# Minibinder substitutions against CowN

The target is CowN, the N(2)-fixation sustaining protein of Arcobacter nitrofigilis; the sequence shown may be one domain of it.

Target sequence: MSNFEIRVNESYESFKNIDCFENACVVIDNMLRVLENPKNMNIYWKKIVPMIPKAYYDRDPKSDTKEELLYLVCSNSFYLDELFEKAEDEQAINALSKCEQECC

Starting design, a 66-residue minibinder: DPEMDRLHRRGRRAALRALAIARASPGDAARYLRRARDHLDGLELGLELSPSPEARRIVEDVRRAQ

Here is the predicted structure of the unmutated complex.
């Protein structure tokens, strides 16, 4: 509930909408930031990073790879949770939890 | 690889929990069956990248449970 409780300055319609593309993008933002630290990088993530769909880089919610982006997050949720917990990154942990609850 | 084996054990637990929820809650079954399949797909990728006897057994266990 934490991220949706931030509704200051949101349009009225934003209070009732879940945005799964944005949720997935925020998780990937945090993943890439955490992976900038070489101690967090490993063979698994080296394989995953090239698989990030172009929808993420274009930030285009109309992209034909939008669903692939969400799928990447949902299918890797247990690995992302381990990565973020090991990095002790509360922002990343919360972003993942929100995406899992609302969109997976 | 001990790190990958720990992640496979975590993924097994997540997949089997999703299947248990799907069985216990028919109104949510489609959602939780899809979640379990998503977890299995992640486990299969992990097995491909870092094969081990434990990872193979975990993937087989989850496949059988589906």
């Amino acid at each position: 509930m934490s991220n949706f409780e931030i509704r200051v300055n949101e349009s009225y319609e934003s209070f009732k909408n879940i945005d799964c593309f944005e949720n997935a993008c925020v998780v990937i933002d945090n993943m890439l930031r955490v992976l900038e630290n070489p101690k967090n990088m490993n063979i698994y993530w080296k394989k995953i990073v090239p698989m990030i769909p172009k929808a993420y880089y274009d930030r285009d919610p109309k992209s034909d790879t939008k669903e692939e982006l969400l799928y990447l997050v949902c299918s890797n949720s247990f690995y992302l949770d381990e990565l973020f917990e090991k990095a002790e990154d509360e922002q990343a942990i919360n972003a993942l939890s929100k995406c899992e609850q609302e969109c997976c | 690889d001990p790190e990958m084996d720990r992640l496979h054990r975590r993924g097994r637990r997540a997949a089997l929990r999703a299947l248990a929820i799907a069985r216990a809650s028919p109104g949510d079954a489609a959602r939780y069956l899809r979640r379990a399949r998503d977890h299995l797909d992640g486990l299969e990728l992990g097995l491909e990248l870092s094969p081990s006897p434990e990872a193979r057994r975990i993937v087989e266990d989850v496949r059988r449970a589906q």

The site on CowN is mostly helical and draws on the stretches N42 to M51, Y71 to E85 and E100 to C104. All structures and binding outcomes here are computed predictions, and none comes from an assay. Each candidate is built on the running best, initially the starting design, and compared with it. Substitutions are always in the binder.

1. The first candidate combines L7Y and G11V in helix 1 with L49I in helix 2. The starting design has no reliable placement on CowN, so the old contacts are unknown. The predicted effect is neutral, and the starting design stays. In the new model, Y7 hydrogen-bonds to target W45 and lies against Y79 and E82, V11 meets target F78 and Y79, and I49 meets target Y44 and K47. These contacts bring no evident advantage.

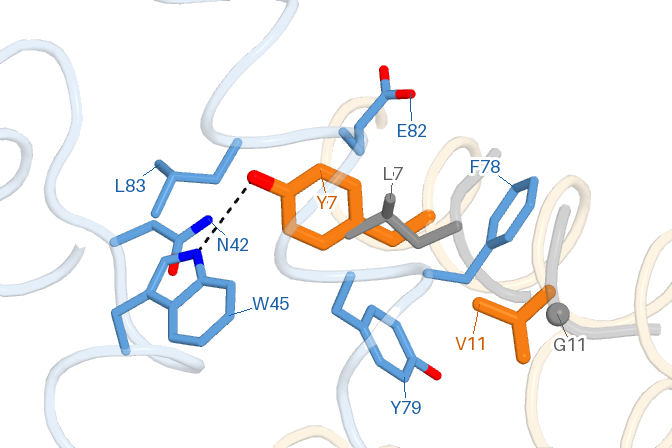
L7Y and G11V, with old side chains in gray, new ones in orange, and target N42, W45, F78, Y79, E82 and L83 in blue. Each close-up shows one of several predicted models, with close polar atoms joined by dashes; only those that persist from model to model count as bonds in the text.

2. M4I in helix 1 comes with A30G and H39Y in helix 2, again without known prior contacts. The set is expected to help and becomes the running best. I4 rests on target I43, Y39 lies against target S75 and F78 and hydrogen-bonds to S77, and G30 makes no lasting contact. Nonpolar packing at positions 4 and 39 may help seat the binder, though neither is tested alone here.

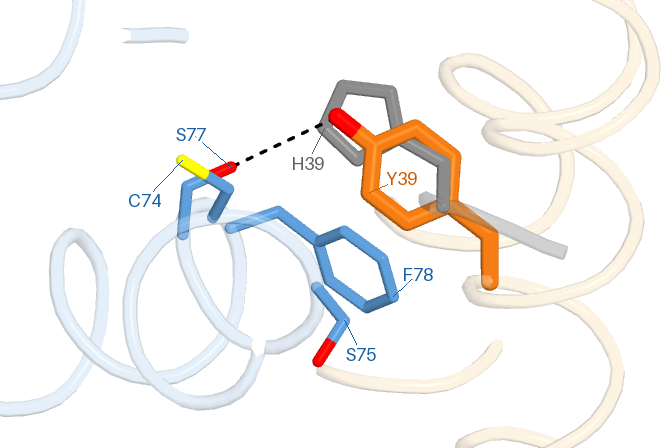
H39Y beside target C74, S75, S77 and F78.

3. A14K, D38E and P53D fall in helices 1, 2 and 3, respectively. A14 touches target F78, D38 touches target Y71 and S75, and P53 has no stable partner. The predicted effect is positive, and all three are carried forward. K14 keeps target F78, E38 keeps target Y71, and D53 stays unengaged. Binder R35 gains target S77 and C104 and binder D41 gains target Y71, while helix 1 loses some packing. Better seating of helix 2 may explain the gain.

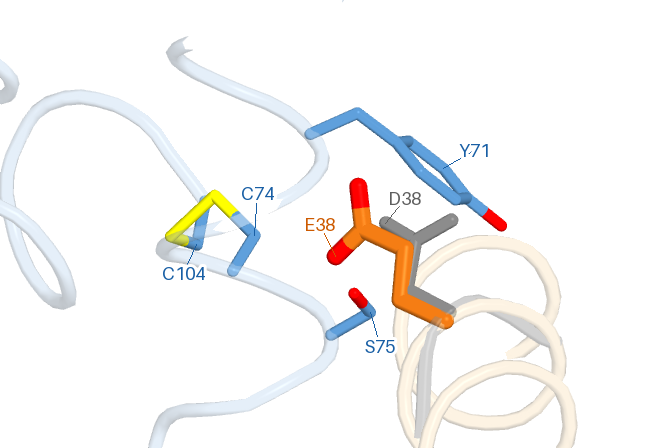
D38E with target Y71, C74, S75 and C104, the old binder overlaid on the new pose.

4. This candidate makes R6E, L43F and G46A. R6 forms a salt bridge with target E82, L43 sits against target F78, and G46 grazes target Y44 and Y79. The combination is expected to hurt and is dropped. The binder shifts: F43 meets target F78 and Y79, A46 meets target Y79, and E6 has no partner. Binder R10 also loses its salt bridges to target D81 and E85. Reversing a charge beside this acidic patch is a plausible cause.

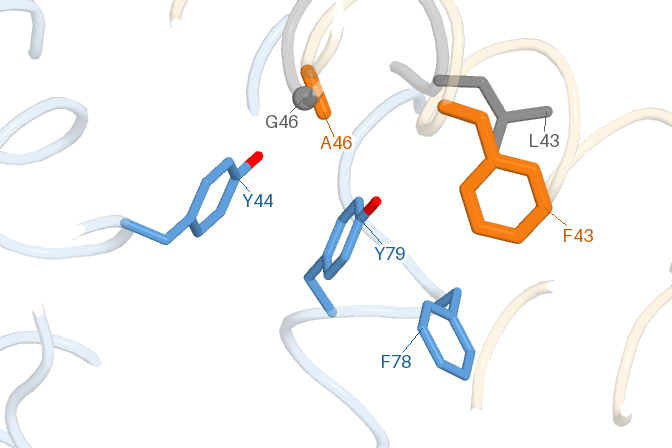
L43F and G46A near target Y44, F78 and Y79.

5. L49K alone replaces a helix 2 leucine that nestles against target Y44, K47 and I48, with a backbone hydrogen bond to K47. The predicted effect is strongly negative, so leucine stays. The binder can no longer be placed reliably. A positive charge probably fits poorly on this largely nonpolar patch next to a target lysine.

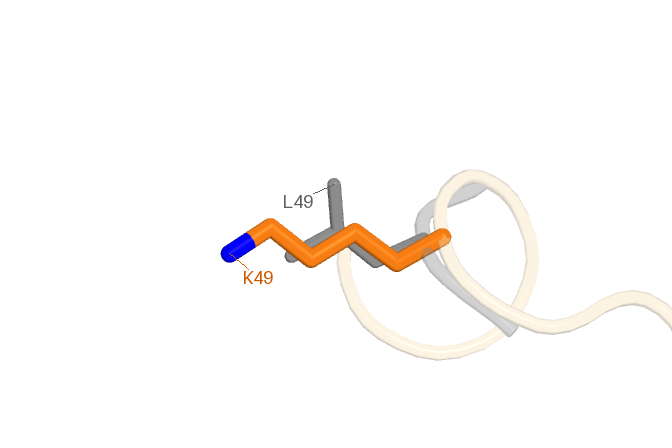
L49K, with the old binder overlaid on the new pose and no target residues drawn.

6. R34I replaces a helix 2 arginine that only brushes target C104. Little change is predicted, and the substitution is not kept. I34 has no persistent contact, and gains and losses elsewhere may offset each other. The position appears peripheral.

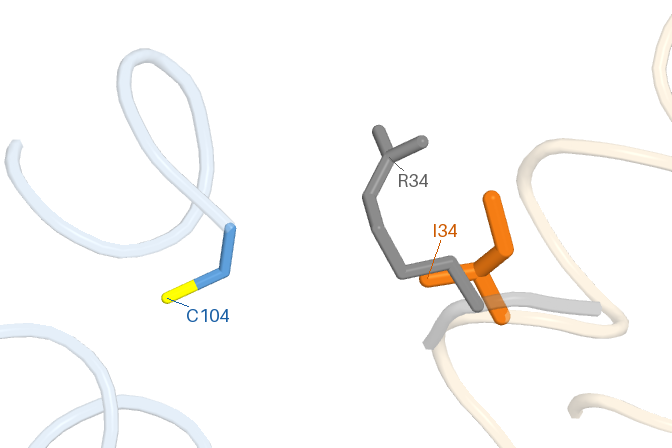
R34I and target C104.

7. G42M, L43M and G46A all lie in helix 2. G42 skims target S75, F78 and Y79, L43 rests on target F78, and G46 skims target Y44 and Y79. Together they are expected to help greatly, and the candidate becomes the running best. M42 reaches among target Y71, S75, N76 and F78, A46 settles on target Y44, and M43 hardly reaches target F78. Binder K14 gains a salt bridge to target D81, although binder R35 loses contacts. Replacing glycines likely fills empty space and steadies the helix, but the individual contributions are unresolved.

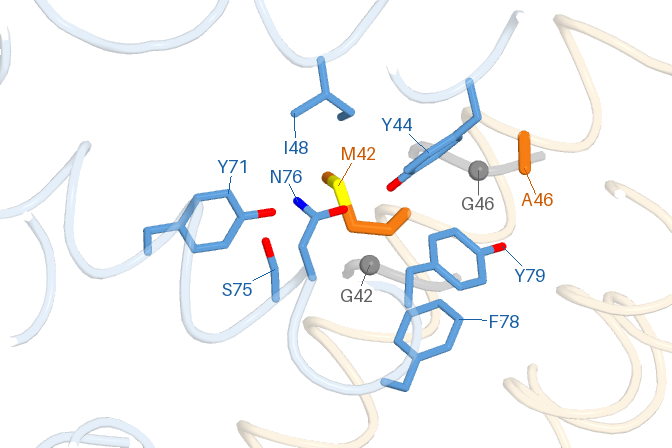
G42M and G46A among target Y44, I48, Y71, S75, N76, F78 and Y79.

8. D41W changes a helix 2 aspartate that hydrogen-bonds to target Y71. The predicted effect is neutral, and D41 remains. W41 spreads over target M51, Y71, L72 and S75. The added packing may only compensate for the lost hydrogen bond and for rearranged contacts along helix 1.

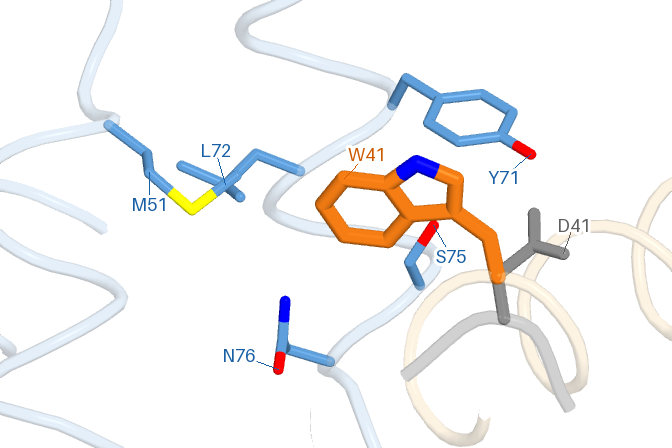
D41W with target M51, Y71, L72, S75 and N76.

9. R6E, M43F and L49I come next. R6 pairs with target E82 but also lies near target K86, M43 grazes target F78, and L49 contacts target I43, Y44 and K47. A large negative effect is predicted, and the set is discarded. I49 keeps the same partners, F43 only brushes target Y79, and E6 disengages. Binder K14 also loses its bridge to target D81. As in candidate 4, a poorer charge match is a likely but unisolated cause.

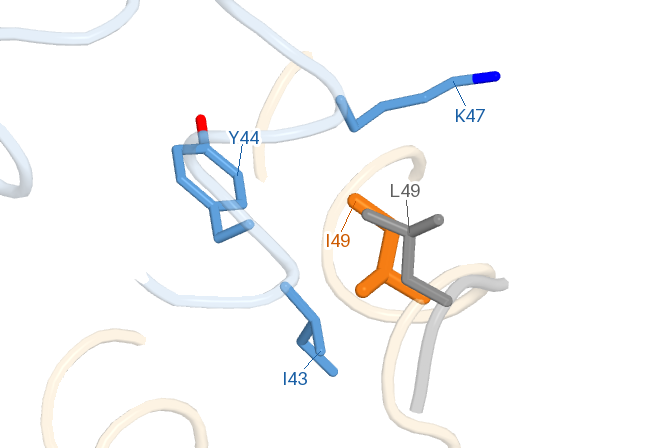
L49I beside target I43, Y44 and K47.

10. E38D, Y39F and M42K alter the middle of helix 2. E38 touches target Y71 and S75, Y39 touches target S75, S77 and F78, and M42 sits among target Y71, S75, N76 and F78. The trio is expected to hurt and is not retained. D38 and K42 keep their predecessors' partners, while F39 keeps only target F78. The cost may come from partly burying a lysine's charge where methionine sat.

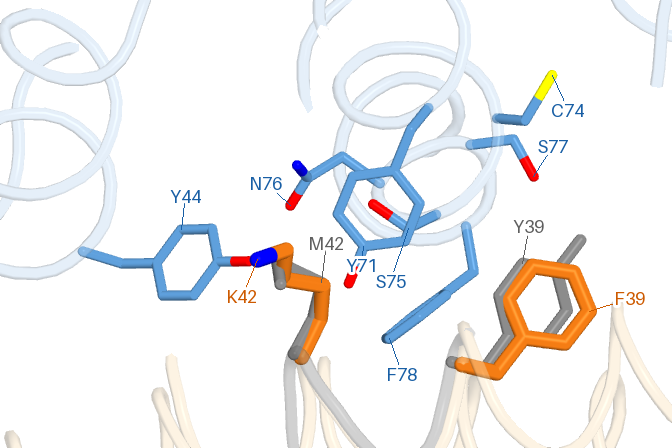
M42K and Y39F with target Y44, Y71, C74, S75, N76, S77 and F78.

11. M42Y puts an aromatic ring in place of the methionine lying among target Y71, S75, N76 and F78. It is expected neither to help nor to hurt, so M42 stays. Y42 keeps those partners and extends to target Y44, I48, M51 and L72, while binder D41 loses its hydrogen bond to target Y71. The pocket seems to accept a larger uncharged side chain without rewarding it.

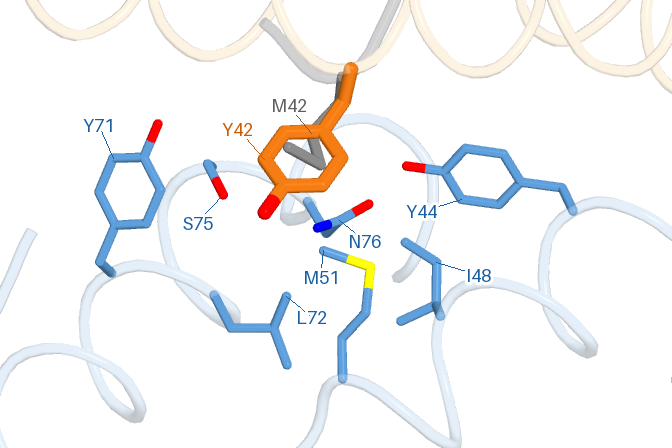
M42Y among target Y44, I48, M51, Y71, L72, S75 and N76.

12. R10I is combined with Y39F and L49I. R10, in helix 1, lies against target F78, hydrogen-bonds to its backbone and forms salt bridges with D81, E82 and E85. Y39 touches target S75, S77 and F78, and L49 touches target I43, Y44 and K47. The predicted effect is negative, and the running best stands. I10 and F39 retain only target F78, while I49 keeps the leucine's partners. Losing the arginine's polar network is the likeliest explanation.

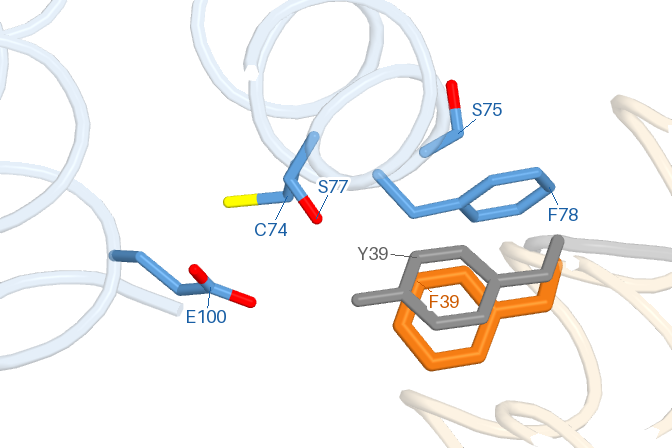
Y39F near target C74, S75, S77, F78 and E100.

13. This candidate carries I4Y, E38T and M42D. I4 rests on target I43, E38 on target Y71 and S75, and M42 on target Y71, S75, N76 and F78. The set is expected to hurt badly and is dropped. No dependable pose emerges, so contacts cannot explain the result. A carboxylate in the methionine's pocket is a reasonable suspect, though the other substitutions may contribute.

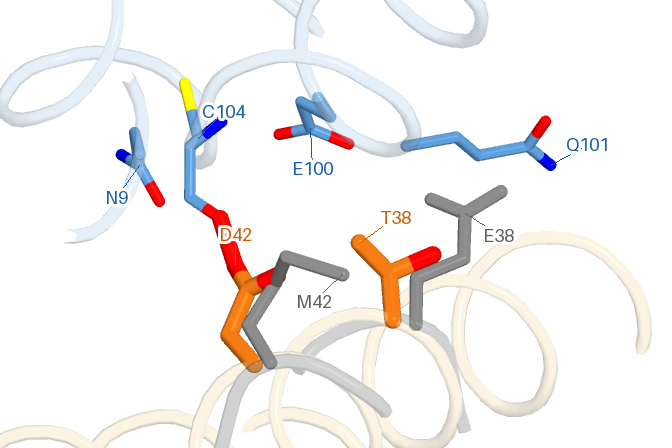
M42D and E38T with target N9, E100, Q101 and C104, the old binder overlaid on the new pose.

14. L49I now appears alone, at the leucine touching target I43, Y44 and K47. The predicted effect is neutral, and L49 is retained. Isoleucine meets the same residues, so either aliphatic shape seems to suit this patch. This suggests that the losses in candidates 9 and 12 stem from their other substitutions.

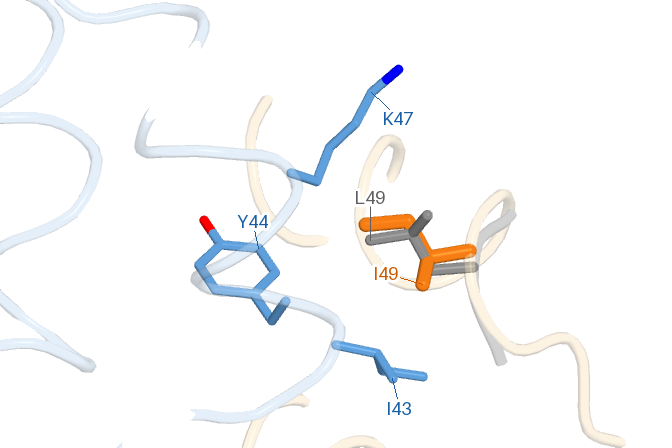
L49I with target I43, Y44 and K47.

15. Y39F alone removes the hydroxyl from a tyrosine that lies against target S75 and F78 and hydrogen-bonds to S77. A slight positive effect is predicted, and F39 joins the running best. The ring stays on target F78. Binder R35 now hydrogen-bonds to target S77 and the C74 backbone, and binder R34 to the target C104 backbone. Removing the hydroxyl may free this polar spot for the arginine at position 35.

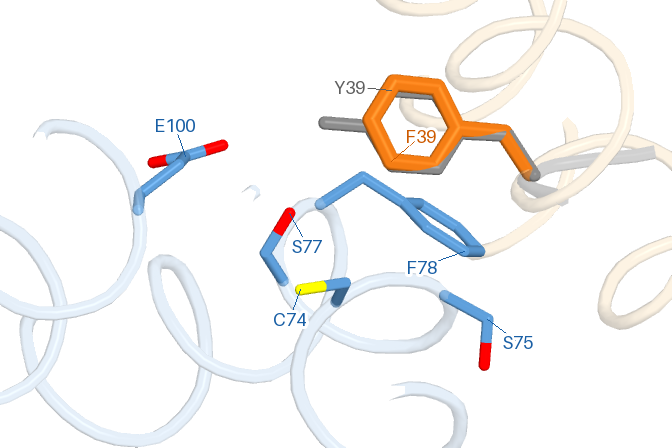
Y39F beside target C74, S75, S77, F78 and E100.

16. M42K is made by itself, at the methionine contacting target Y71, S75, N76 and F78. It is expected to hurt greatly and is rejected. K42 hydrogen-bonds to target Y71 and touches I48, S75 and N76, but both it and binder L7 lose target F78. The hydrogen bond probably cannot repay the cost of taking a charged group out of water, which also fits candidates 10 and 13.

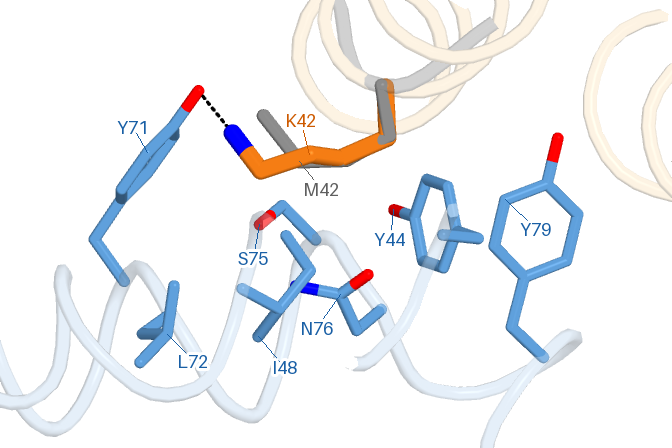
M42K among target Y44, I48, Y71, L72, S75, N76 and Y79.

17. K14F, F39Y and M42L are made together. All three old residues touch target F78; K14 also bridges to target D81, and M42 also meets target Y71, S75 and N76. The predicted effect is strongly negative, and nothing is carried forward. The model gives no trustworthy placement, leaving the cause open. The lost salt bridge or leucine's branched shape could matter, whereas the tyrosine alone accounts for only a slight difference in candidate 15.

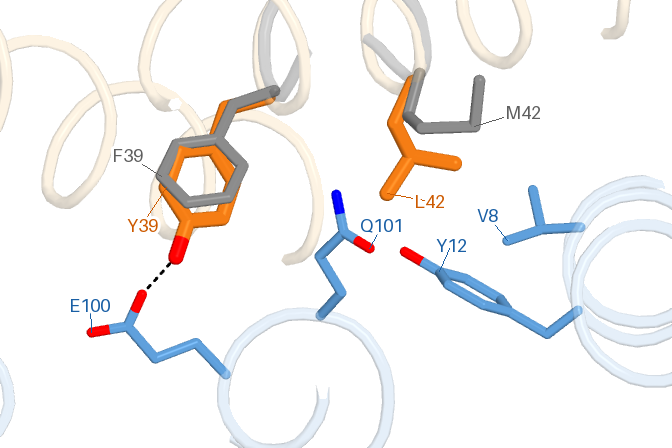
M42L and F39Y with target V8, Y12, E100 and Q101, the old binder overlaid on the new pose.

18. E38L replaces the helix 2 glutamate lying along target Y71 and S75. No appreciable change is expected, and E38 stays. L38 covers the same residues and adds target C74, while some polar contacts elsewhere disappear. The position appears to supply packing that does not depend on a negative charge.

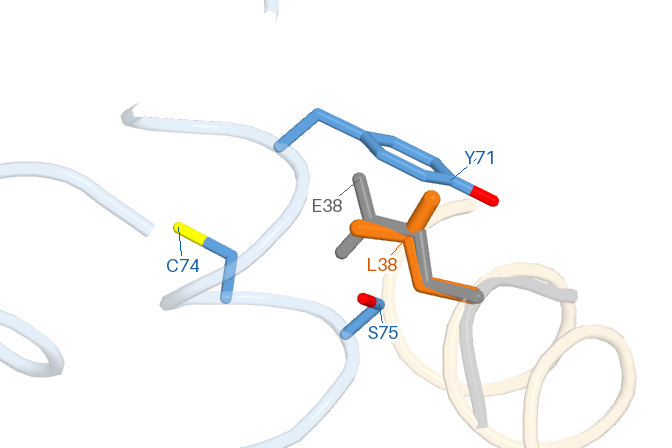
E38L beside target Y71, C74 and S75.

19. I4Y accompanies R35K and F39Y. I4 touches target I43, and F39 touches target F78. R35, in helix 2, hydrogen-bonds to target S77 and the C74 backbone, pairs with E100 and rests on C104. The combination is expected to hurt severely and is not kept. Y4 meets target I43 and Y44, Y39 stays on target F78, and K35 retains only the bridge to target E100. Lysine may be unable to reproduce arginine's spread of hydrogen bonds, but I4Y, also present in candidate 13, could be responsible too.

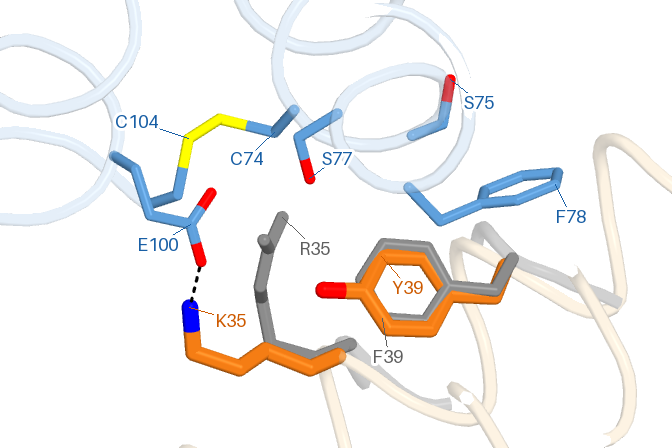
R35K and F39Y with target C74, S75, S77, F78, E100 and C104.

The best design overall is candidate 15, which carries M4I, A14K, A30G, D38E, H39F, G42M, L43M, G46A and P53D. It is predicted to be far better than the start, and its interface is modelled with confidence.

Final sequence: DPEIDRLHRRGRRKALRALAIARASPGDAGRYLRRAREFLDMMELALELSPSDEARRIVEDVRRAQ

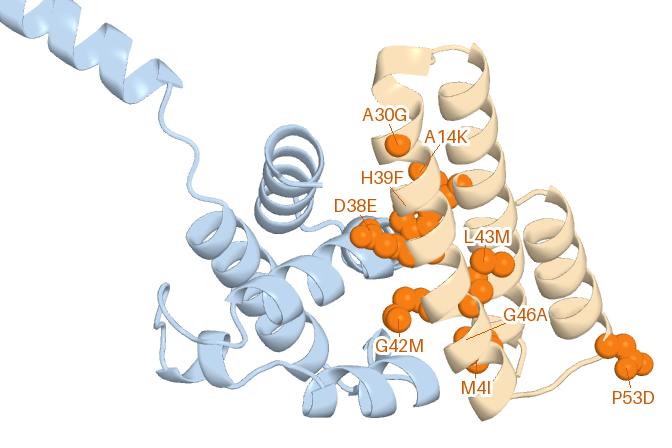
The whole final complex, with the target in pale blue, the binder in pale orange and side chains that differ from the start as orange spheres.

Against CowN, the predictions favor an uncharged interface core on binder helix 2. Position 42 suits methionine or tyrosine against target Y71, S75, N76 and F78; leucine appears only in an unfavorable combination. Phenylalanine is slightly preferred to tyrosine at 39, on target F78. Position 49 takes leucine or isoleucine against target Y44 and K47. Alanine at 46 and isoleucine at 4 add packing on target Y44 and I43, though each is supported only as part of a group.

Around that core, the predictions favor basic side chains: binder R6, R10 and K14 facing target D81, E82 and E85, and binder R35 reaching target C74, S77 and E100. This preference is inferred from combined substitutions. The clearest thing to avoid is lysine at 42 or 49, while aspartate at 42, glutamate at 6 and tyrosine at 4 are suspect. Extra nonpolar surface at 34, 38 or 41 brings no predicted gain.